Side-chain replacements in an antibody Fv modelled against a bacterial DUF2087 protein

The starting design was an antibody Fv with its heavy chain (HC) and light chain (LC) gathered around the N-terminal loop of a bacterial DUF2087 domain-containing protein. All structures and binding effects described here came from computation rather than experiment.

Target sequence: MSELIDEFDGILRWPKKRSDKEIVVQWLSTKFDFDKKYSESEVNEIINQHHSFADIALLRRELISRKYMLRKDDGSQYWKIDQ

Starting design: VH: EVQLVQSGAEVKKPGASVKVSCKASGYTFTDHRIYWVRQAPGQGLEWIGEIYPKSGIANFNEKFKSRATLTVDTSTSTAYLELSSLRSEDTAVYYCARLYGNGYWGQGTLVTVSS VL: DIQMTQSPSSLSASVGDRVTITCKASQNINFFLAWFQQKPGKAPKGLIRSATTLDSGVPSRFSGSGSGTDFTLTISSLQPEDFATYYCQQSMSYPRTFGQGTKVEIK

The predicted pose of the binder on its target:
């Protein structure tokens, strides 16, 4: 955990190991509230807050593909789901 | 080795703006976030916001979001805080910091807002 | 916002005493808790990050413990140079918030 996540810089790198990828995306998902709807810009702000390799789009896609969040087809609204 | 050197003290009137600079040296400026924190006289620490120089993206305490601007100039390794519509309660020492690793702080910039 | 509440607000202790400062978060912050020391007229100085990890150059008499919501900074044998105000800070979520500070005075 601490080798991948710094409390000030967030997720330090996109890890190589598949299990480590799940760990950091799961951790990132905890930064979103279940009862809130987000614009894409709000999602991007939260992702930027919590990583330091300048790849917001990667992490946003990972949140969706791993089913931590859903979105409307046009990207206008995102929300967290309970797995 | 790592140093953050801030601009000098400022005296401003209510309604004015102030721009505080923070020049970094001793590390790769674009690798780490720059935090901005303030401390009113006799008070505790308050986070204003932070900027990641590689992306140029800033994040703010909602309290300041409408009045604060964080920018960087990567060619000079300098971060800037601009705070507009100043009020007397904005009187404080303003700090920049790189908190990754050992945590390095600028020396602070006193901003005094008085009529 | 995550509120950080420190206890006590101030204390007086003698050189050599064991001093304990607590910090309570209003919700789970895992281990994303840092401790800072600030002497009068100076910028804050990092002591501990990730709840338990000493910053480089920090004397071994300083230690941190806790996770979740309850955290402790301990000074095992207080020295004259340790009079200062100590702040905890959470980095789990925005806005990043500090405790109100604990002033340590040497008797």
């Amino acid at each position: 955990m601490s080798e991948l996540i710094d409390e000030f810089d967030g997720i330090l790198r996109w890890p190589k190991k598949r299990s480590d990828k799940e760990i950091v995306v799961q951790w990132l998902s905890t930064k979103f509230d279940f009862d809130k709807k987000y614009s894409e810009s709000e999602v991007n702000e939260i992702i930027n807050q919590h990583h330091s390799f300048a790849d917001i789009a990667l992490l946003r896609r990972e949140l969706i593909s791993r089913k931590y969040m859903l979105r409307k087809d046009d990207g206008s609204q995102y929300w967290k789901i309970d797995q | 080795e790592v140093q953050l050197v801030q601009s000098g003290a400022e005296v401003k009137k209510p309604g004015a703006s102030v721009k505080v600079s923070c020049k970094a040296s001793g590390y790769t400026f674009t690798d780490h976030r720059i935090y901005w924190v303030r401390q009113a006289p006799g008070q505790g620490l308050e986070w204003i916001g932070e900027i990641y120089p590689k992306s140029g993206i800033a994040n703010f305490n909602e309290k300041f979001k409408s009045r604060a601007t964080l920018t960087v100039d990567t060619s000079t390794s300098t971060a800037y805080l601009e705070l507009s519509s100043l009020r007397s309660e904005d009187t404080a020492v303003y700090y920049c910091a790189r908190l990754y690793g050992n945590g390095y702080w600028g020396q602070g910039t006193l901003v005094t807002v008085s009529s | 916002d995550i509120q950080m509440t420190q206890s006590p607000s101030s204390l007086s202790a003698s050189v050599g005493d064991r001093v304990t400062i607590t910090c309570k978060a209003s919700q789970n912050i895992n281990f994303f808790l840092a401790w800072f020391q600030q002497k009068p007229g100076k910028a804050p100085k990092g002591l501990i990050r990730s709840a338990t990890t000493l910053d480089s150059g920090v004397p071994s008499r300083f230690s941190g413990s806790g996770s979740g919501t309850d955290f402790t900074l301990t000074i095992s044998s207080l020295q004259p140079e340790d009079f200062a105000t100590y702040y905890c800070q959470q980095s789990m979520s925005y806005p990043r918030t500090f405790g109100q500070g604990t002033k340590v005075e040497i008797k």

Numbering is sequential along each chain, and residues without an HC or LC label belong to the target. Phe8 lay against HC Tyr35, HC Leu99, LC Ala34 and LC Arg49. On either side of it, LC Ser50 hydrogen-bonded to Glu7 and HC His32 to Asp9. Other heavy-chain contacts reached the stretch from Asn48 to Ser52, while the light chain extended to Trp27 and Lys31. Each trial was compared with the running best, initially this design.

Trial 1. LC p.Gln89Arg changed a CDR-L3 glutamine that only grazed Phe8. The replacement was expected to hurt binding. No reliable pose emerged for the variant, so its contacts could not be read. A longer, charged side chain was probably hard to accommodate beside the phenyl ring, where it would have had little access to water. The glutamine stayed.

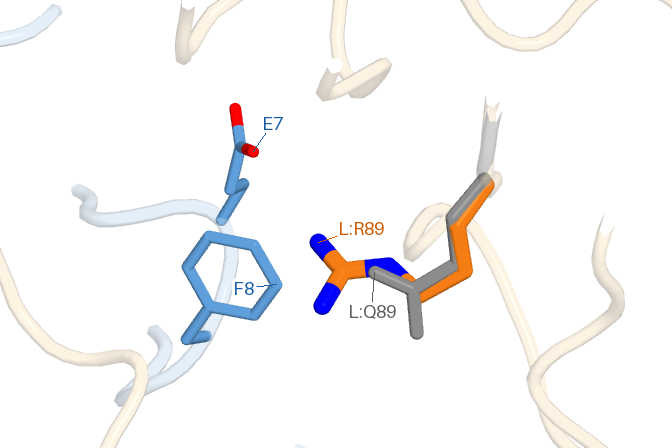
LC p.Gln89Arg is shown near Glu7 and Phe8, with the old side chain in gray, the new one in orange and target residues in blue. Each close-up shows one of several predicted models, with close polar atoms joined by dashes; the discussion ignores those that don't recur across predictions.

Trial 2. LC p.Arg49Glu reversed the charge of a framework residue that rested against Phe8. Predicted binding was about the same, and the replacement was not kept. The glutamate found no lasting contact and the pose shifted, separating HC Arg33 from Gln49 and LC Phe32 from Ile5. The contacts did not explain why these losses cost so little.

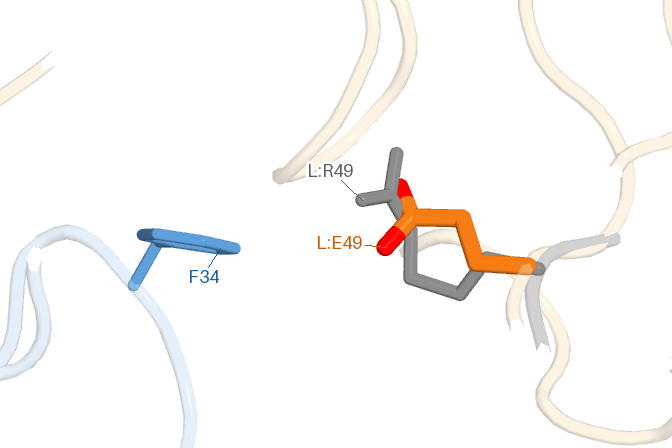
LC p.Arg49Glu is shown with target Phe34.

Trial 3. LC p.Arg96Ser shortened a CDR-L3 side chain that lightly touched Glu7 and Phe8. This was expected neither to help nor to hurt, so the running best stood. The serine had no steady partner, and LC Arg49 left Phe8. Meanwhile, HC His32 packed against Asp9, HC Arg33 hydrogen-bonded to the Asp9 backbone, and HC Ile57 reached Glu45. These gains may have offset the loss.

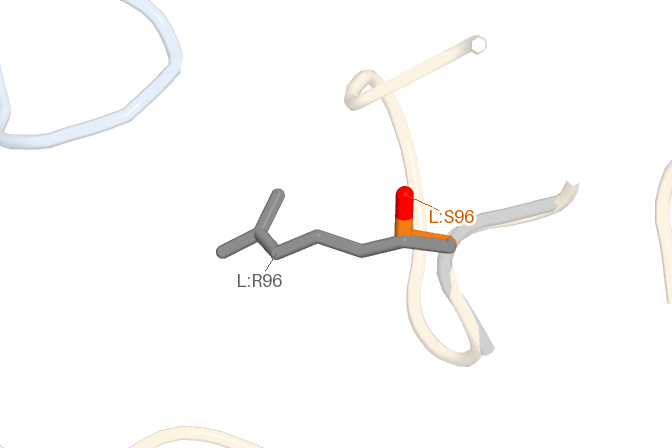
LC p.Arg96Ser is shown with no target residue near enough to be drawn.

Trial 4. LC p.Arg96Lys replaced the same arginine at the edge of Glu7 and Phe8, this time preserving its charge. Little change in binding was expected, and arginine was retained. The lysine just brushed Phe8 in a shifted pose. New contacts formed with Glu7, Asp9 and Lys31, while others with Met1, Ile5 and Gln49 were lost. Since both serine and lysine were tolerated, neither charge nor length seemed decisive here.

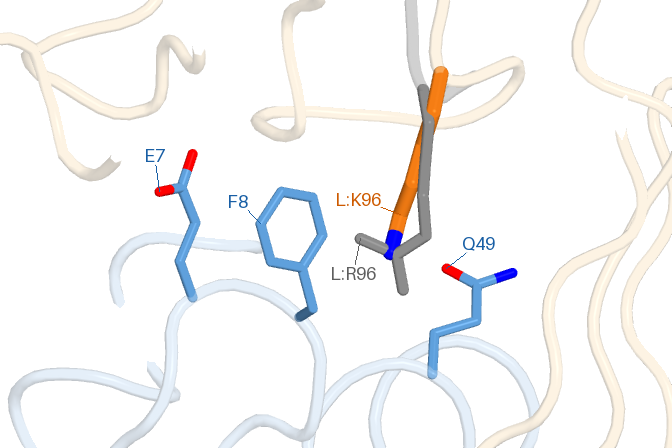
LC p.Arg96Lys is shown with Glu7, Phe8 and Gln49.

Trial 5. LC p.Ser91Glu put an acidic side chain in place of a small CDR-L3 residue that lay against Glu7. It was expected to hurt, and the serine remained. The variant could not be placed on the target with confidence. Crowding was a plausible cause, perhaps compounded by repulsion between the new carboxylate and that of Glu7.

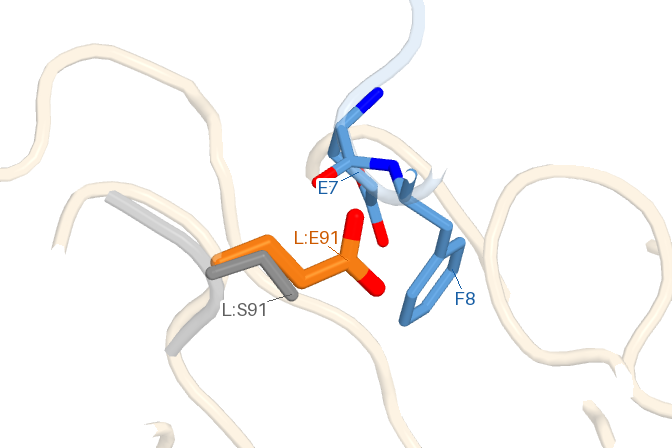
LC p.Ser91Glu is shown beside Glu7 and Phe8.

Trial 6. HC p.Tyr35Trp enlarged a CDR-H1 aromatic residue that both packed against Phe8 and hydrogen-bonded to its backbone. The expected effect on binding was negligible, leaving the running best unchanged. Tryptophan preserved the packing but not the hydrogen bond. Elsewhere, the HC Arg33 backbone bonded to Asp9, and LC Phe31 lost Met1. Aromatic contact with Phe8 may therefore have mattered more than the tyrosine hydroxyl.

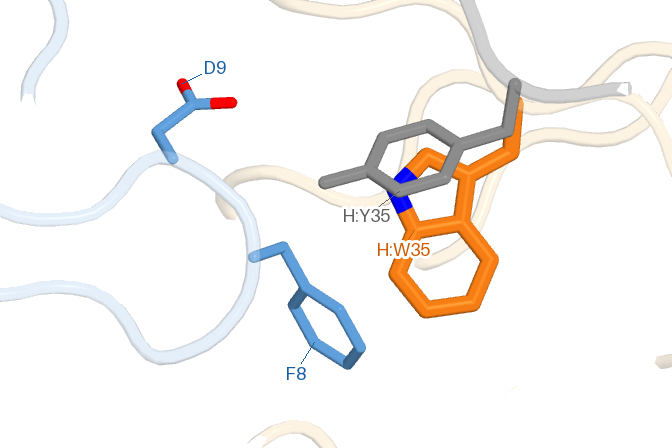
HC p.Tyr35Trp is shown with Phe8 and Asp9.

Trial 7. HC p.Arg33His altered a CDR-H1 arginine that lay along Gln49 and hydrogen-bonded to the backbones of Asn48 and His51. The replacement was expected to help greatly, and the variant became the running best. The histidine packed against Asp9, bonded to it through its own backbone, and also hydrogen-bonded to the Gln49 backbone. HC His32 now packed on Asp9 as well, and HC Ile57 met Glu45 and Gln49. The compact ring probably let CDR-H1 settle more closely against the target loop. Some of these contacts had appeared in trial 3 without benefit, so the fit of the histidine itself seemed important.

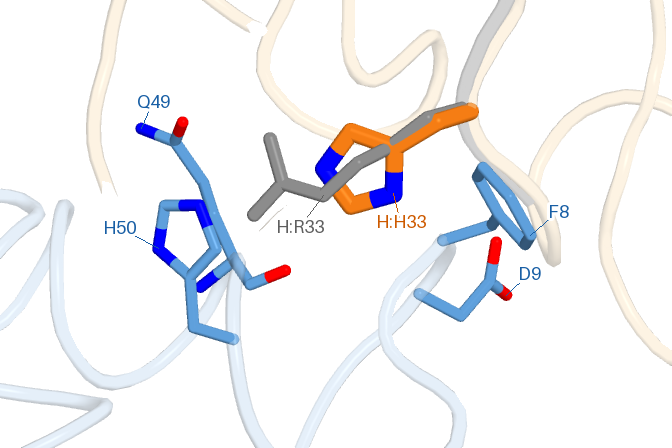
HC p.Arg33His is shown among Phe8, Asp9, Gln49 and His50.

Trial 8. HC p.Tyr100Arg introduced a positive charge in CDR-H3, where the tyrosine packed against Asp6 and Asp9. Binding was expected to be hurt severely, and the replacement was discarded. There was no dependable pose to inspect. Although arginine can pair with aspartate, this site apparently needed the broad, rigid surface of an aromatic ring more than an opposite charge.

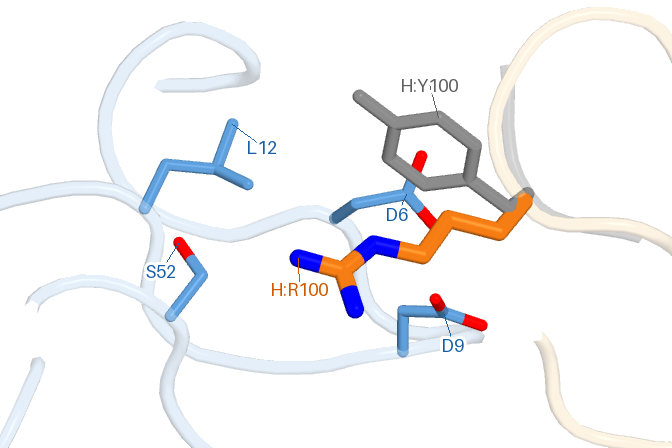
HC p.Tyr100Arg is shown with Asp6, Asp9, Leu12 and Ser52.

Trial 9. LC p.Ser50His placed a ring in CDR-L2, where the serine touched Ser2 and hydrogen-bonded to Glu7 through both backbone and side chain. This was expected to hurt considerably, so serine was kept. The histidine packed on Glu7 and kept the backbone bond, but its side chain now bonded to the Glu7 backbone. It did not contact Ser2, and LC Thr53 lost both its packing and its hydrogen bond there. The extra bulk probably disturbed the seating of the target's N-terminus.

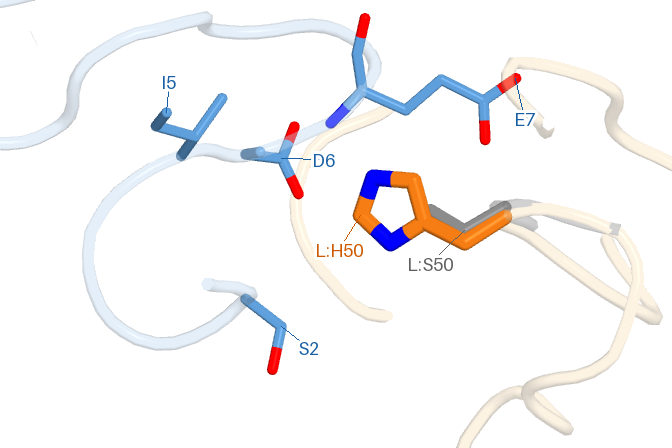
LC p.Ser50His is shown with Ser2, Ile5, Asp6 and Glu7.

Trial 10. HC p.Asn59Ser trimmed a CDR-H2 residue that by then had only marginal contact with Gln49 and His50. The change was expected to help, and it was carried into a new running best. The serine itself made no persistent contact. Instead, HC His33 gained a side-chain hydrogen bond to Asp9, and HC Ser55 gained one to Gln49. In exchange, HC His33 lost its bond to the Gln49 backbone, HC Ile57 its packing on Gln49, and LC Tyr94 its bond to His50. The benefit appeared indirect, with the smaller residue perhaps letting its neighbours find better partners.

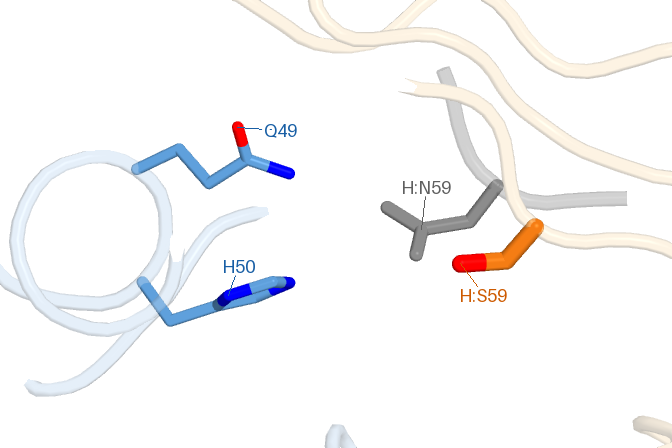
HC p.Asn59Ser is shown near Gln49 and His50.

Trial 11. LC p.Asn30His changed a CDR-L1 asparagine that scarcely reached Ile23 and Gln26 on a target helix. It was expected to help by a wide margin and joined the two earlier replacements in the running best. The histidine packed against Ile23 and hydrogen-bonded to Gln26. Nearby, LC Phe31 gained contact with Ile5, and LC Met92 with Trp27. An imidazole offers both a flat face and polar nitrogens, which likely suited this pairing of a hydrophobic residue and an amide.

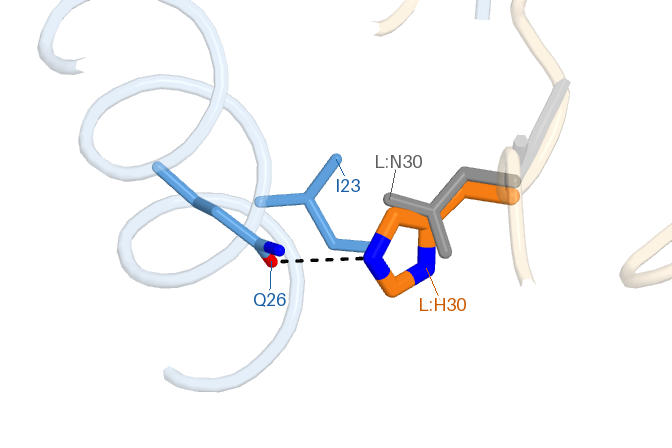
LC p.Asn30His is shown with Ile23 and Gln26.

Trial 12. LC p.Ser91Arg lengthened the serine that lay against Glu7 and now also hydrogen-bonded to Trp27 through its backbone. The replacement was expected to hurt badly and was not adopted. As with glutamate in trial 5, no trustworthy pose was obtained. Because long side chains of either charge fared poorly, lack of room was a better explanation than the sign of the charge.

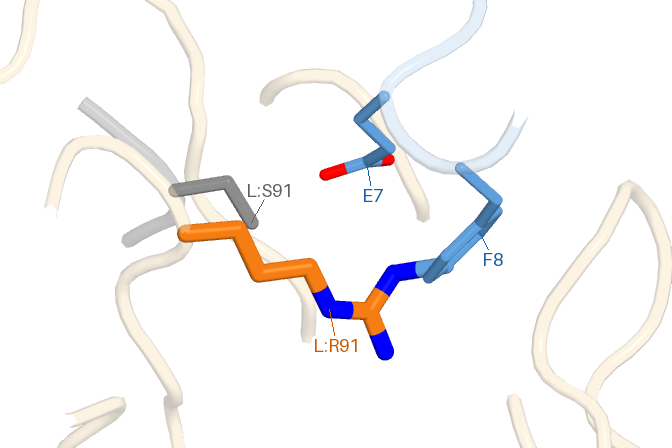
LC p.Ser91Arg is shown beside Glu7 and Phe8.

Trial 13. HC p.Asn102Arg added charge at a CDR-H3 position with no stable target contact. It was expected to make little difference, and the asparagine stayed. The arginine likewise found no partner, suggesting that this side chain lay outside the working interface.

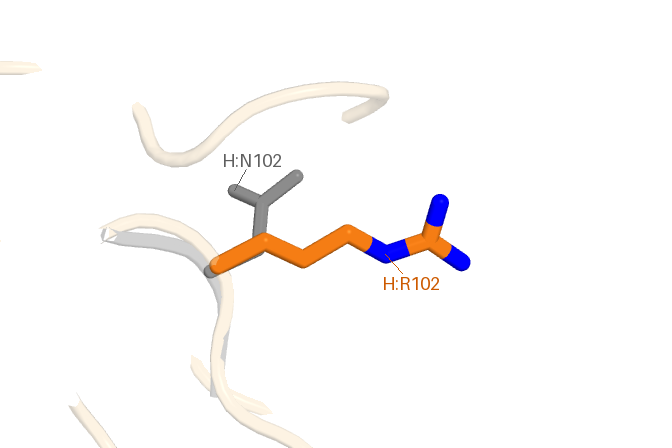
HC p.Asn102Arg is shown with no target residue within drawing range.

Trial 14. HC p.Gly101Lys added a side chain to a CDR-H3 glycine whose backbone hydrogen-bonded to Asp6. Expected binding was essentially unchanged, so glycine was retained. The backbone bond survived, but the lysine formed no salt bridge with the aspartate. This position seemed to contribute through its main chain alone.

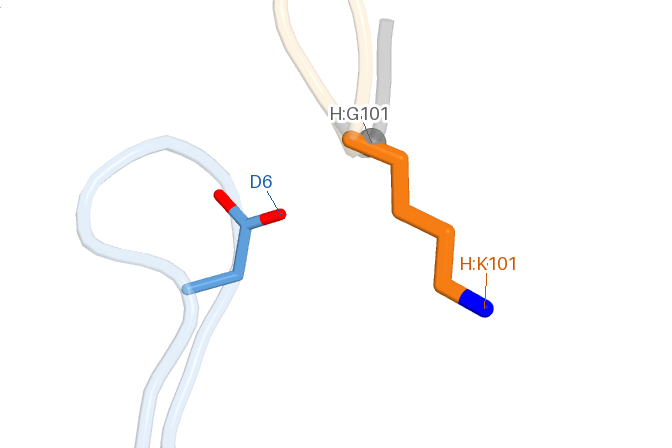
HC p.Gly101Lys is shown with Asp6.

Trial 15. HC p.Tyr100Trp put a larger ring in place of the tyrosine lying against Asp6 and Asp9. No appreciable help or harm was expected, and the running best was left as it was. Tryptophan packed against both aspartates, although HC His33 lost its packing on Asp9 and LC Gln89 on Phe8. Set beside trial 8, this supported a preference for an aromatic side chain, with no advantage in extra size.

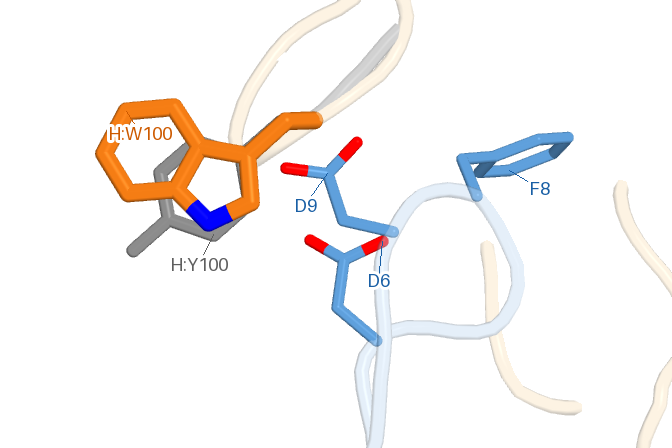
HC p.Tyr100Trp is shown with Asp6, Phe8 and Asp9.

The best design overall combined HC p.Arg33His/p.Asn59Ser with LC p.Asn30His. It was predicted to bind far better than the starting design, and its interface was modelled with confidence.

Final design: VH: EVQLVQSGAEVKKPGASVKVSCKASGYTFTDHHIYWVRQAPGQGLEWIGEIYPKSGIASFNEKFKSRATLTVDTSTSTAYLELSSLRSEDTAVYYCARLYGNGYWGQGTLVTVSS VL: DIQMTQSPSSLSASVGDRVTITCKASQNIHFFLAWFQQKPGKAPKGLIRSATTLDSGVPSRFSGSGSGTDFTLTISSLQPEDFATYYCQQSMSYPRTFGQGTKVEIK

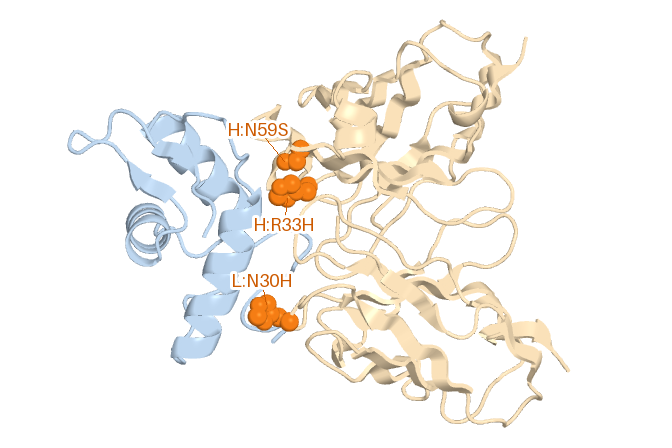
The final complex is shown with the target in pale blue, the binder in pale orange and the side chains that differ from the start as orange spheres.

For this target, the predictions favored a close fit around the loop from Asp6 to Asp9. Phe8 sat best among aromatic and aliphatic groups, including HC Leu99, LC Ala34 and either tyrosine or tryptophan at HC 35. Asp9 suited the histidines at HC 32 and 33, and an aromatic ring at HC 100 spanned it and Asp6. Glu7 called for small residues, with serine preferred at LC 50 and LC 91. Beyond the loop, the models favored histidine at LC 30 against Ile23 and Gln26, supported by LC Phe31, LC Phe32 and LC Met92 across the surface around Ile5 and Trp27. A small residue at HC 59 was preferred near Gln49.

The predictions argued against extra bulk at LC 50, long charged side chains at LC 89 and LC 91, and exchanging the ring at HC 100 for arginine. Although the loop was acidic, none of the added positive charges improved predicted binding. The modelled gains came instead from compact side chains that fitted the local surface or left room for their neighbours to do so.